Side-chain replacements in a minibinder against FlhA

The target is the flagellar biosynthesis protein FlhA from Gammaproteobacteria.

Target sequence: MRVALGRAIVQQWFAGQETLNVMGLDAQLEQVLVQAMNGNGAMEPGLAETLMTQAQQALERHESSGEPPVLVVQHSLRAVLSRFLRRRLRHMSVLSQAEIPDDRTLRVTTVVGGR

Starting binder sequence: DREKRRLVRVRATLTAQRPIDGRVIAFASFRYPDGVTEITKAPADVTLAAGGTRIVYLRHRPEDPDVRLIAVTAIEEDGTPIPARGRRV

The predicted pose of the binder on its target:
């Protein structure tokens, strides 16, 4: 079950920290991606390239601040984005908000597609 | 007593669009003036008919009291969105 894997990933990167500094998606970008999923799961080529570029840049910023390579997204996007982003960003962990243990707070310190 | 003075509570009202018998998760999103966002969640077990409502309380202890509630959302365990509205209480 993905919840058990989420706990293991959180333990690996954050141990018992109460607040988890993570990457998140820009809200407008997230909405566009959800709409693409409703169509048939295919991203337009321009959107796909923009997403990959923005994710790479965000990951570089996030890791340069000493934070682990963890992106948290809404449930419907987790599997697709994990598969897509692993094409170039193999070490990034993609979790859904539902997979985070209930006793943790997410702090979104880096935004893919924004600032 | 420091913990009590910093606690922010959110009253979220979830409205089922279809029958729900299972676990749901509510989320509250908070934003600081510098743009940083914090998200907290609260699970609940519910049994609701379509159109039924459920109140879920979320708790958050922000690092800085200068924080604004910007969104309340909710999902069923499979990720299906549940209409939700909320306010600080």
């Amino acid at each position: 079950m993905r919840v058990a894997l989420g706990r293991a990933i959180v333990q690996q990167w954050f141990a018992g920290q109460e607040t988890l500094n993570v990457m998140g998606l820009d809200a407008q970008l997230e909405q566009v991606l959800v709409q693409a999923m409703n169509g048939n799961g295919a991203m337009e080529p321009g959107l796909a390239e923009t997403l990959m570029t923005q994710a790479q840049q965000a990951l570089e910023r996030h890791e340069s601040s000493g934070e682990p390579p963890v992106l948290v997204v809404q449930h419907s996007l987790r599997a697709v984005l994990s598969r897509f982003l692993r094409r170039r960003l193999r070490h990034m962990s993609v979790l859904s908000q539902a997979e985070i243990p209930d006793d943790r707070t997410l702090r979104v310190t880096t935004v893919v597609g924004g600032r | 007593d420091r913990e009590k003075r910093r606690l922010v509570r959110v009253r979220a009202t979830l409205t089922a669009q279809r029958p729900i018998d299972g676990r749901v998760i509510a989320f509250a999103s908070f934003r600081y003036p510098d743009g940083v966002t914090e998200i907290t969640k609260a699970p609940a077990d519910v049994t609701l008919a379509a159109g039924g409502t459920r109140i879920v309380y979320l708790r958050h202890r922000p690092e800085d009291p200068d924080v604004r509630l910007i969104a309340v959302t909710a999902i069923e365990e499979d990720g299906t969105p549940i209409p939700a509205r909320g306010r600080r209480v």

Every structure and outcome described here is a computational prediction, and none rests on a laboratory measurement.

1. Phe27→Tyr in the binder is flagged as a large predicted loss of affinity. In the starting design, which serves as the first parent, Phe27 lies on the second strand and rests against Gln97 of the target. Tyrosine adds only a hydroxyl to the ring, yet the complex can no longer be modelled with confidence, so there are no dependable new contacts from which to read a cause. The parent is kept.

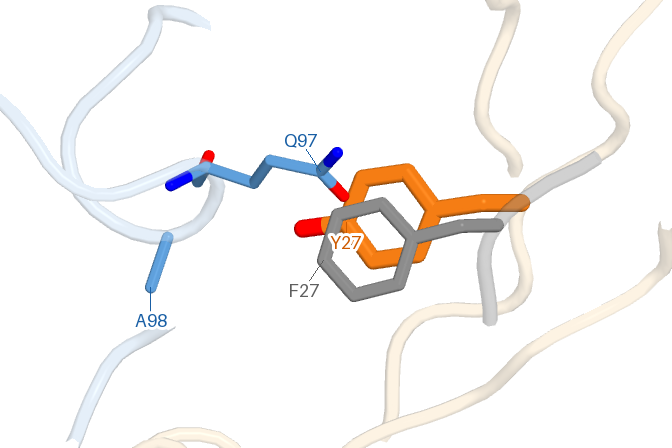
Binder Phe27→Tyr with target Gln97 and Ala98, showing the old side chain in gray, the new one in orange and the target residues in blue. The close-ups each come from a single predicted structure, whose polar contacts are dashed; only those that persist from model to model count as bonds in the text.

2. Asp78→His, in a loop of the binder, has an essentially neutral influence on predicted binding. Both residues form a hydrogen bond to target His75 through their backbone. A main-chain contact does not call for a particular side chain, which probably explains why the carboxylate can give way to an imidazole ring. Asp78 stays.

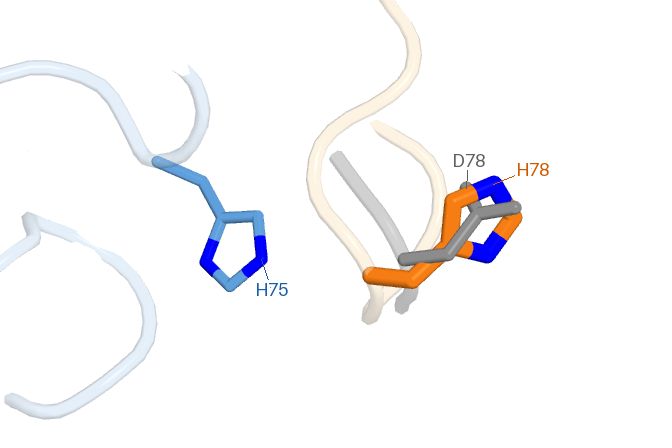
Binder Asp78→His, shown with target His75.

3. With Glu38→Asp, on its third strand, the binder is expected to bind much more tightly. Glu38 lies against target Arg107 and forms a salt bridge with it. Aspartate, one methylene shorter, keeps both interactions and also meets target Thr105, while Glu63 in a binder loop gains its own salt bridge to Arg107. The shorter side chain may seat its charge more snugly beside the target strand, although this step cannot show which new contact matters, if either does. This design becomes the parent.

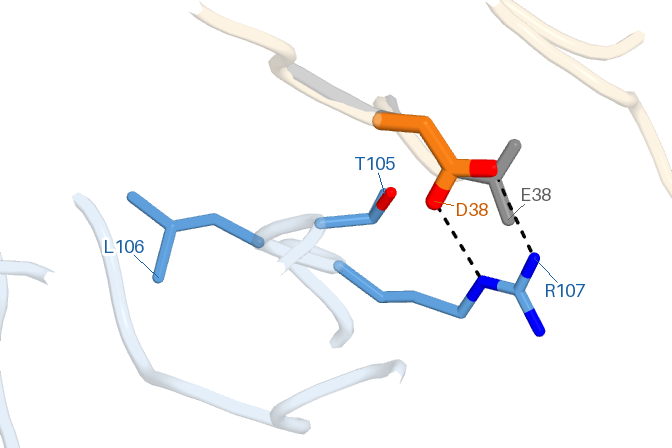
Binder Glu38→Asp, shown with target Thr105, Leu106 and Arg107.

4. The predicted affinity conferred by Tyr32→Phe roughly equals that of the parent. Tyr32, on the binder's second strand, only grazes target Arg107, and phenylalanine makes no lasting contact with the target. Binder Asp38 also stops packing against Arg107 but retains its salt bridge. Neither the hydroxyl nor that packing appears to contribute much, and the replacement is not carried forward.

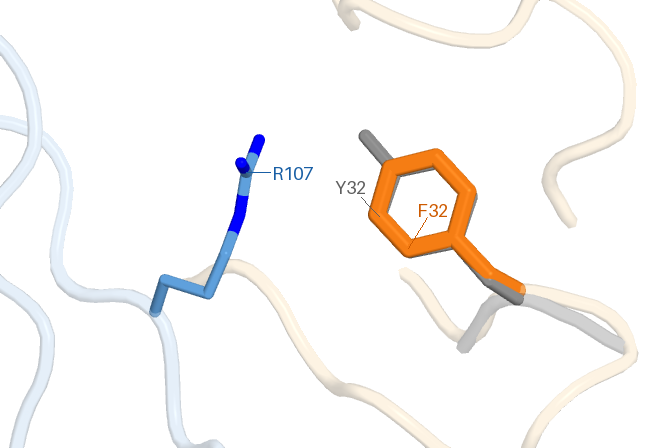
Binder Tyr32→Phe, shown with target Arg107.

5. For Phe27→Tyr, now made in the parent carrying Asp38, the computed effect on binding is strongly unfavorable. The ring still rests on target Gln97, and the tyrosine forms hydrogen bonds to the backbone of target Gln97 and Ala98. Binder Lys41, however, loses its own hydrogen bond to the Ala98 backbone. The hydroxyl plausibly intrudes on a site that the lysine already serves, a reminder that an added hydrogen bond must be weighed against whatever it displaces. Phe27 is retained.

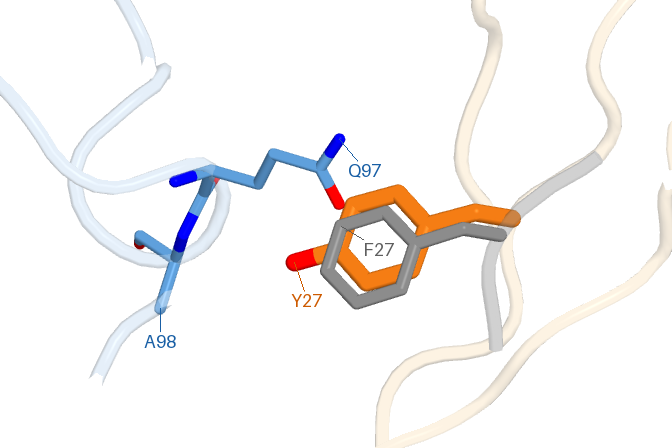
Binder Phe27→Tyr, shown with target Gln97 and Ala98.

6. Swapping in Thr37→Val is predicted to leave the binder about as good as before. This third-strand position is hydrogen bonded to target Val108, backbone to backbone, as in the pairing of strands in a β-sheet. Valine has nearly the shape of threonine, with a methyl in place of the hydroxyl, and it preserves the bond. The hydroxyl seems dispensable, and the parent is unchanged.

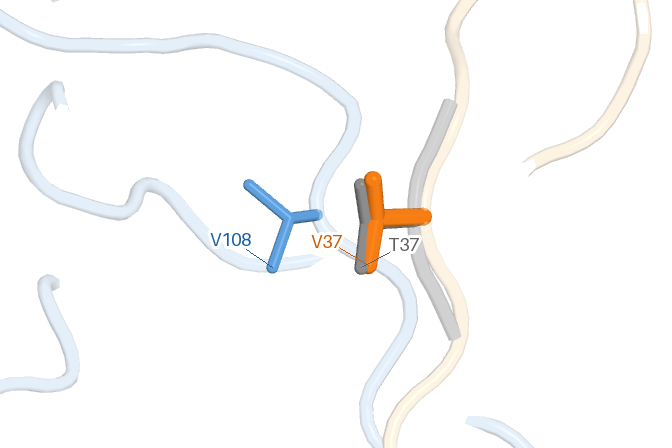
Binder Thr37→Val, shown with target Val108.

7. Thr40→Val is flagged as a predicted gain in affinity. Thr40, further along the binder's third strand, makes only glancing contact with target Thr105, whereas valine packs against it. The exchange that is neutral at position 37 thus helps here, probably because the new methyl group offers nonpolar surface to a neighboring target residue. Val40 joins Asp38 in the new parent.

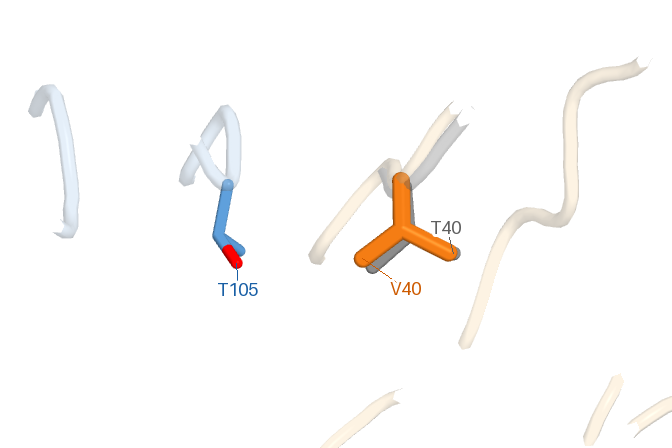
Binder Thr40→Val, shown with target Thr105.

8. Arg23→Phe, on the binder's second strand, disfavors binding in the model. Arginine forms a salt bridge with Asp102 in a target loop, while the uncharged ring finds no stable partner on the target. Binder Arg2 and Arg5 acquire salt bridges to target Glu18, with Arg2 also packing against it, but these evidently do not compensate. A hydrophobic ring appears ill suited to the surroundings of the acidic Asp102, and Arg23 is kept.

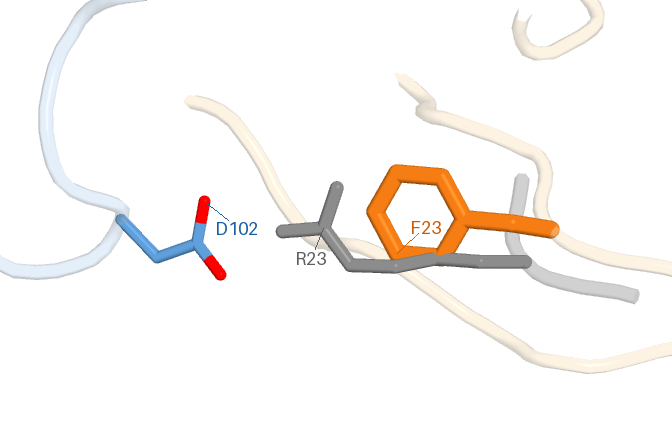
Binder Arg23→Phe, shown with target Asp102.

9. With Thr37→Ser, the binder is expected to bind about as tightly as the parent. Serine keeps the hydroxyl and gives up the methyl, and the main-chain hydrogen bond to target Val108 persists. Taken with the valine of step 6, this suggests that position 37 contributes through its backbone, since either branch of the threonine can be spared. Thr37 remains.

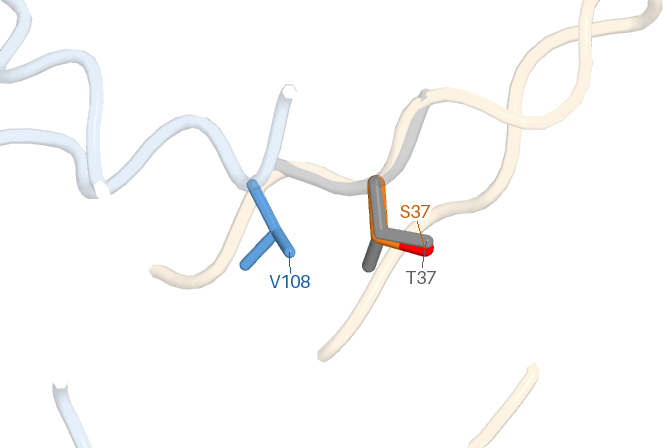
Binder Thr37→Ser, shown with target Val108.

10. The modelled affinity conferred by Arg23→Lys is close to that of the parent. The salt bridge to target Asp102 dwindles to a marginal contact, so a well-formed ion pair is apparently not required here. Lysine differs from the phenylalanine of step 8 in remaining flexible and positively charged, and such a side chain near Asp102 may be enough. The parent keeps its arginine.

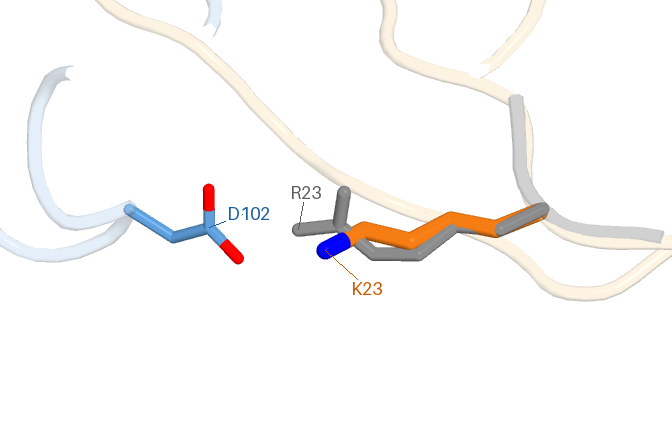
Binder Arg23→Lys, shown with target Asp102.

11. For Asp38→Glu, which restores the binder's original residue with Val40 now present, the predicted effect on binding is unfavorable. Glutamate makes the same kinds of contact as aspartate, lying against target Thr105 and Arg107 and pairing with the arginine's charge. The differences arise elsewhere: binder Glu63 loses both its packing and its salt bridge with Arg107, and binder Arg5 gains a salt bridge to target Glu18. As in step 3, the longer acid seems to fit less well around Arg107. Asp38 is retained.

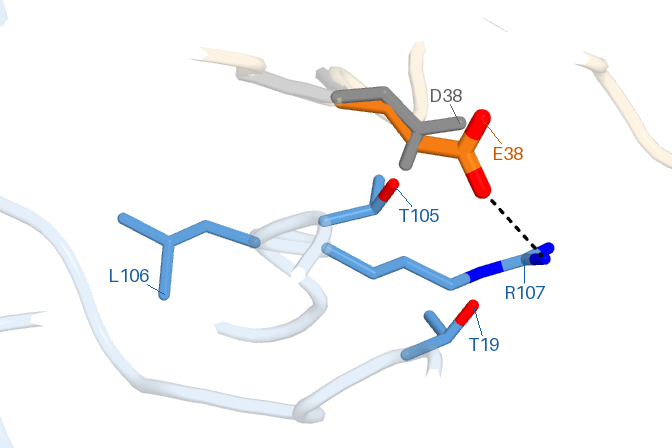
Binder Asp38→Glu, shown with target Thr19, Thr105, Leu106 and Arg107.

12. Swapping in Ile39→Ser is predicted to leave a far weaker binder. The main-chain hydrogen bond from this third-strand position to target Leu106 survives, but binder Asp38 loses its salt bridge to target Arg107, and binder Glu63 no longer packs against that residue. Salt bridges from binder Arg2 and Arg5 to target Glu18 appear without rescuing the design. Isoleucine is bulky, β-branched and well suited to strands, so it may hold this segment in position in a way that serine cannot. Ile39 stays.

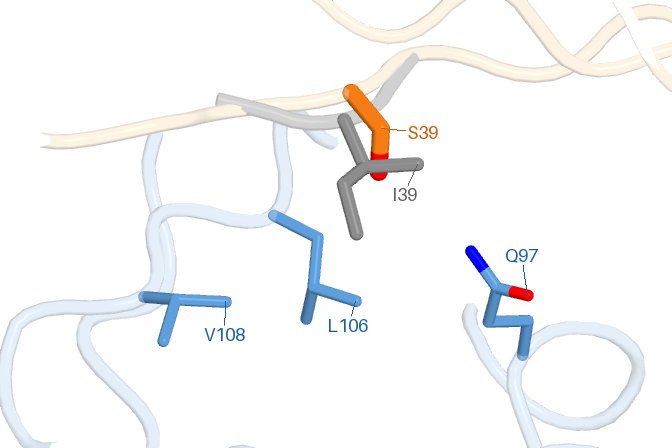
Binder Ile39→Ser, shown with target Gln97, Leu106 and Val108.

13. Glu63→Asp is flagged as making little difference to predicted affinity. The shorter loop residue keeps the salt bridge to target Arg107 but ceases to pack against it. Binder Asp38 likewise loses its packing on the arginine, while binder Tyr32 gains a hydrogen bond to it. The groups around Arg107 seem able to trade these secondary contacts at little cost. The replacement is not adopted.

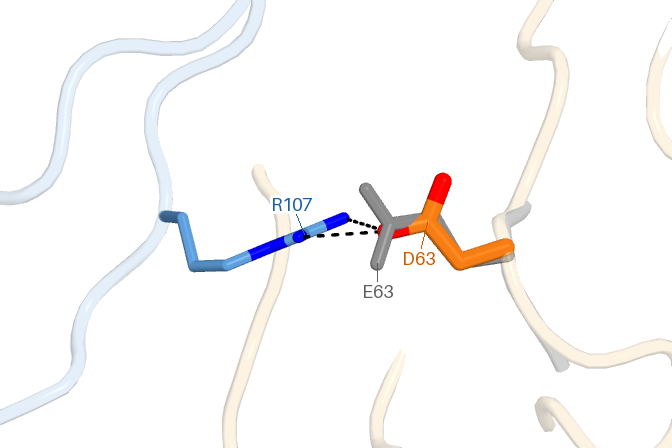
Binder Glu63→Asp, shown with target Arg107.

14. Phe27→Asn, on the binder's second strand, is computed to disfavor binding. The small polar amide scarcely reaches target Gln97, on which the ring rests in the parent. Target Ala98 loses both the packing of binder Ile25 and the hydrogen bond from binder Lys41, and a new salt bridge from binder Arg2 to target Glu18 does not make up the difference. Together with the tyrosine results, this suggests that a plain aromatic ring both covers the target helix and leaves Lys41 well placed. Phe27 is kept.

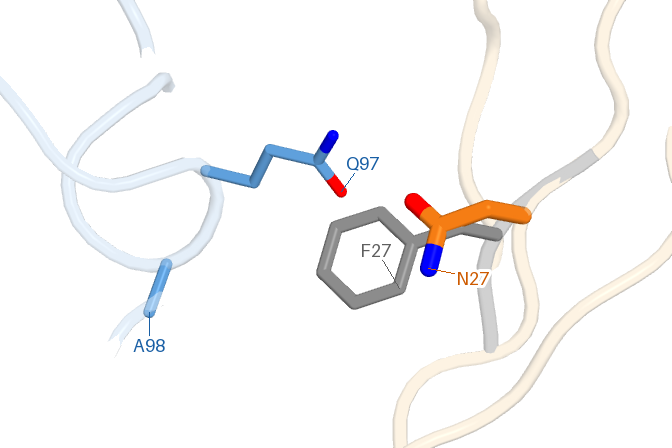
Binder Phe27→Asn, shown with target Gln97 and Ala98.

15. With Glu63→Ile, the binder is expected to bind about as tightly as before. Isoleucine still lies against target Arg107 but cannot form a salt bridge. Aspartate in step 13 keeps the charge without the packing, and isoleucine does the reverse, so either contact may suffice or the position may matter little. The Glu63 salt bridge is therefore unlikely to explain by itself the advantage of Asp38. The parent is unchanged.

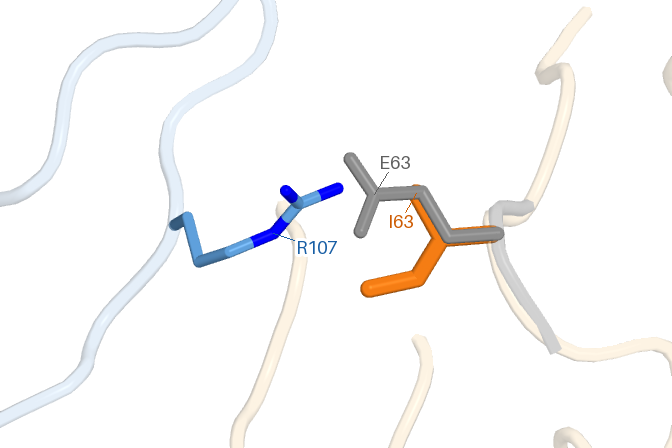
Binder Glu63→Ile, shown with target Arg107.

16. The predicted affinity conferred by Asp38→Gly trails that of the parent. Without a side chain, position 38 gives up its packing on target Thr105 and Arg107 and its salt bridge, and merely brushes target Leu106. Binder Glu63 also lets go of Arg107. Binder Asp34 pairs with the arginine instead, and binder Ile39 settles against Leu106, but the loss stands. The missing carboxylate is a likely cause, and the flexibility of glycine may also loosen the strand. Asp38 remains.

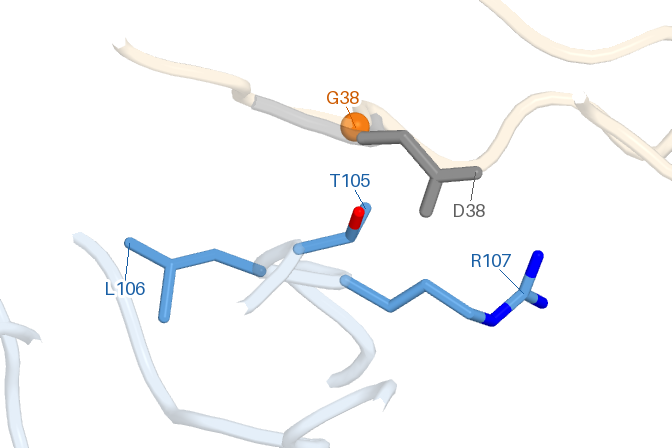
Binder Asp38→Gly, shown with target Thr105, Leu106 and Arg107.

The best design overall is the parent established in step 7, which carries Glu38→Asp and Thr40→Val. Its interface is modelled with confidence, and it is predicted to bind far better than the starting design.

Final binder sequence: DREKRRLVRVRATLTAQRPIDGRVIAFASFRYPDGVTDIVKAPADVTLAAGGTRIVYLRHRPEDPDVRLIAVTAIEEDGTPIPARGRRV

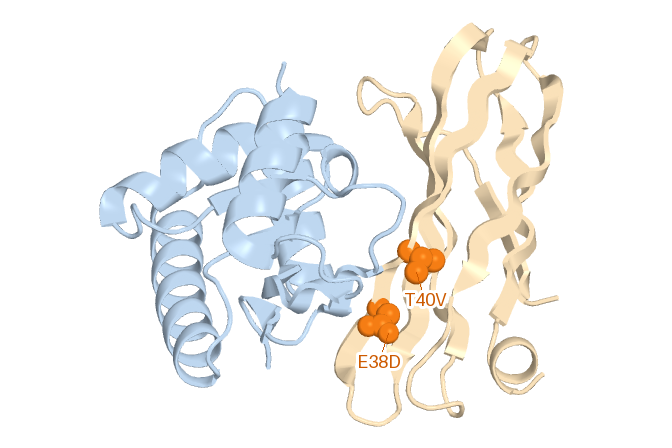
The whole final complex, with the target in pale blue, the binder in pale orange and the side chains from Glu38→Asp and Thr40→Val as orange spheres.

The predictions favor a binder whose third strand pairs with the FlhA strand running from Thr105 to Val108, through backbone hydrogen bonds at binder positions 37 and 39. Position 37 accepts threonine, valine or serine, whereas position 39 strongly prefers isoleucine to serine, so a backbone contact does not guarantee that the side chain is free to vary. Position 38 is best served by a short acid facing target Arg107, and position 40 by a small nonpolar side chain against target Thr105.

Beside this strand, the predictions favor phenylalanine at binder position 27, resting on target Gln97, with binder Ile25 against target Ala98. Binder Lys41 bonds to the backbone of target Gln97, Ala98 and Ile100 and pairs with target Asp102. It is never replaced, so its importance is inferred from its contacts. A positive side chain, arginine or lysine, suits binder position 23 near Asp102, while binder positions 32, 63 and 78 tolerate the replacements tried.

The changes to avoid in the binder, on these predictions, are tyrosine or asparagine at 27, glutamate or glycine at 38, serine at 39 and phenylalanine at 23. New salt bridges from the binder's amino-terminal arginines to target Glu18 should not be read as progress, since they arise only in designs predicted to bind more weakly than their parent.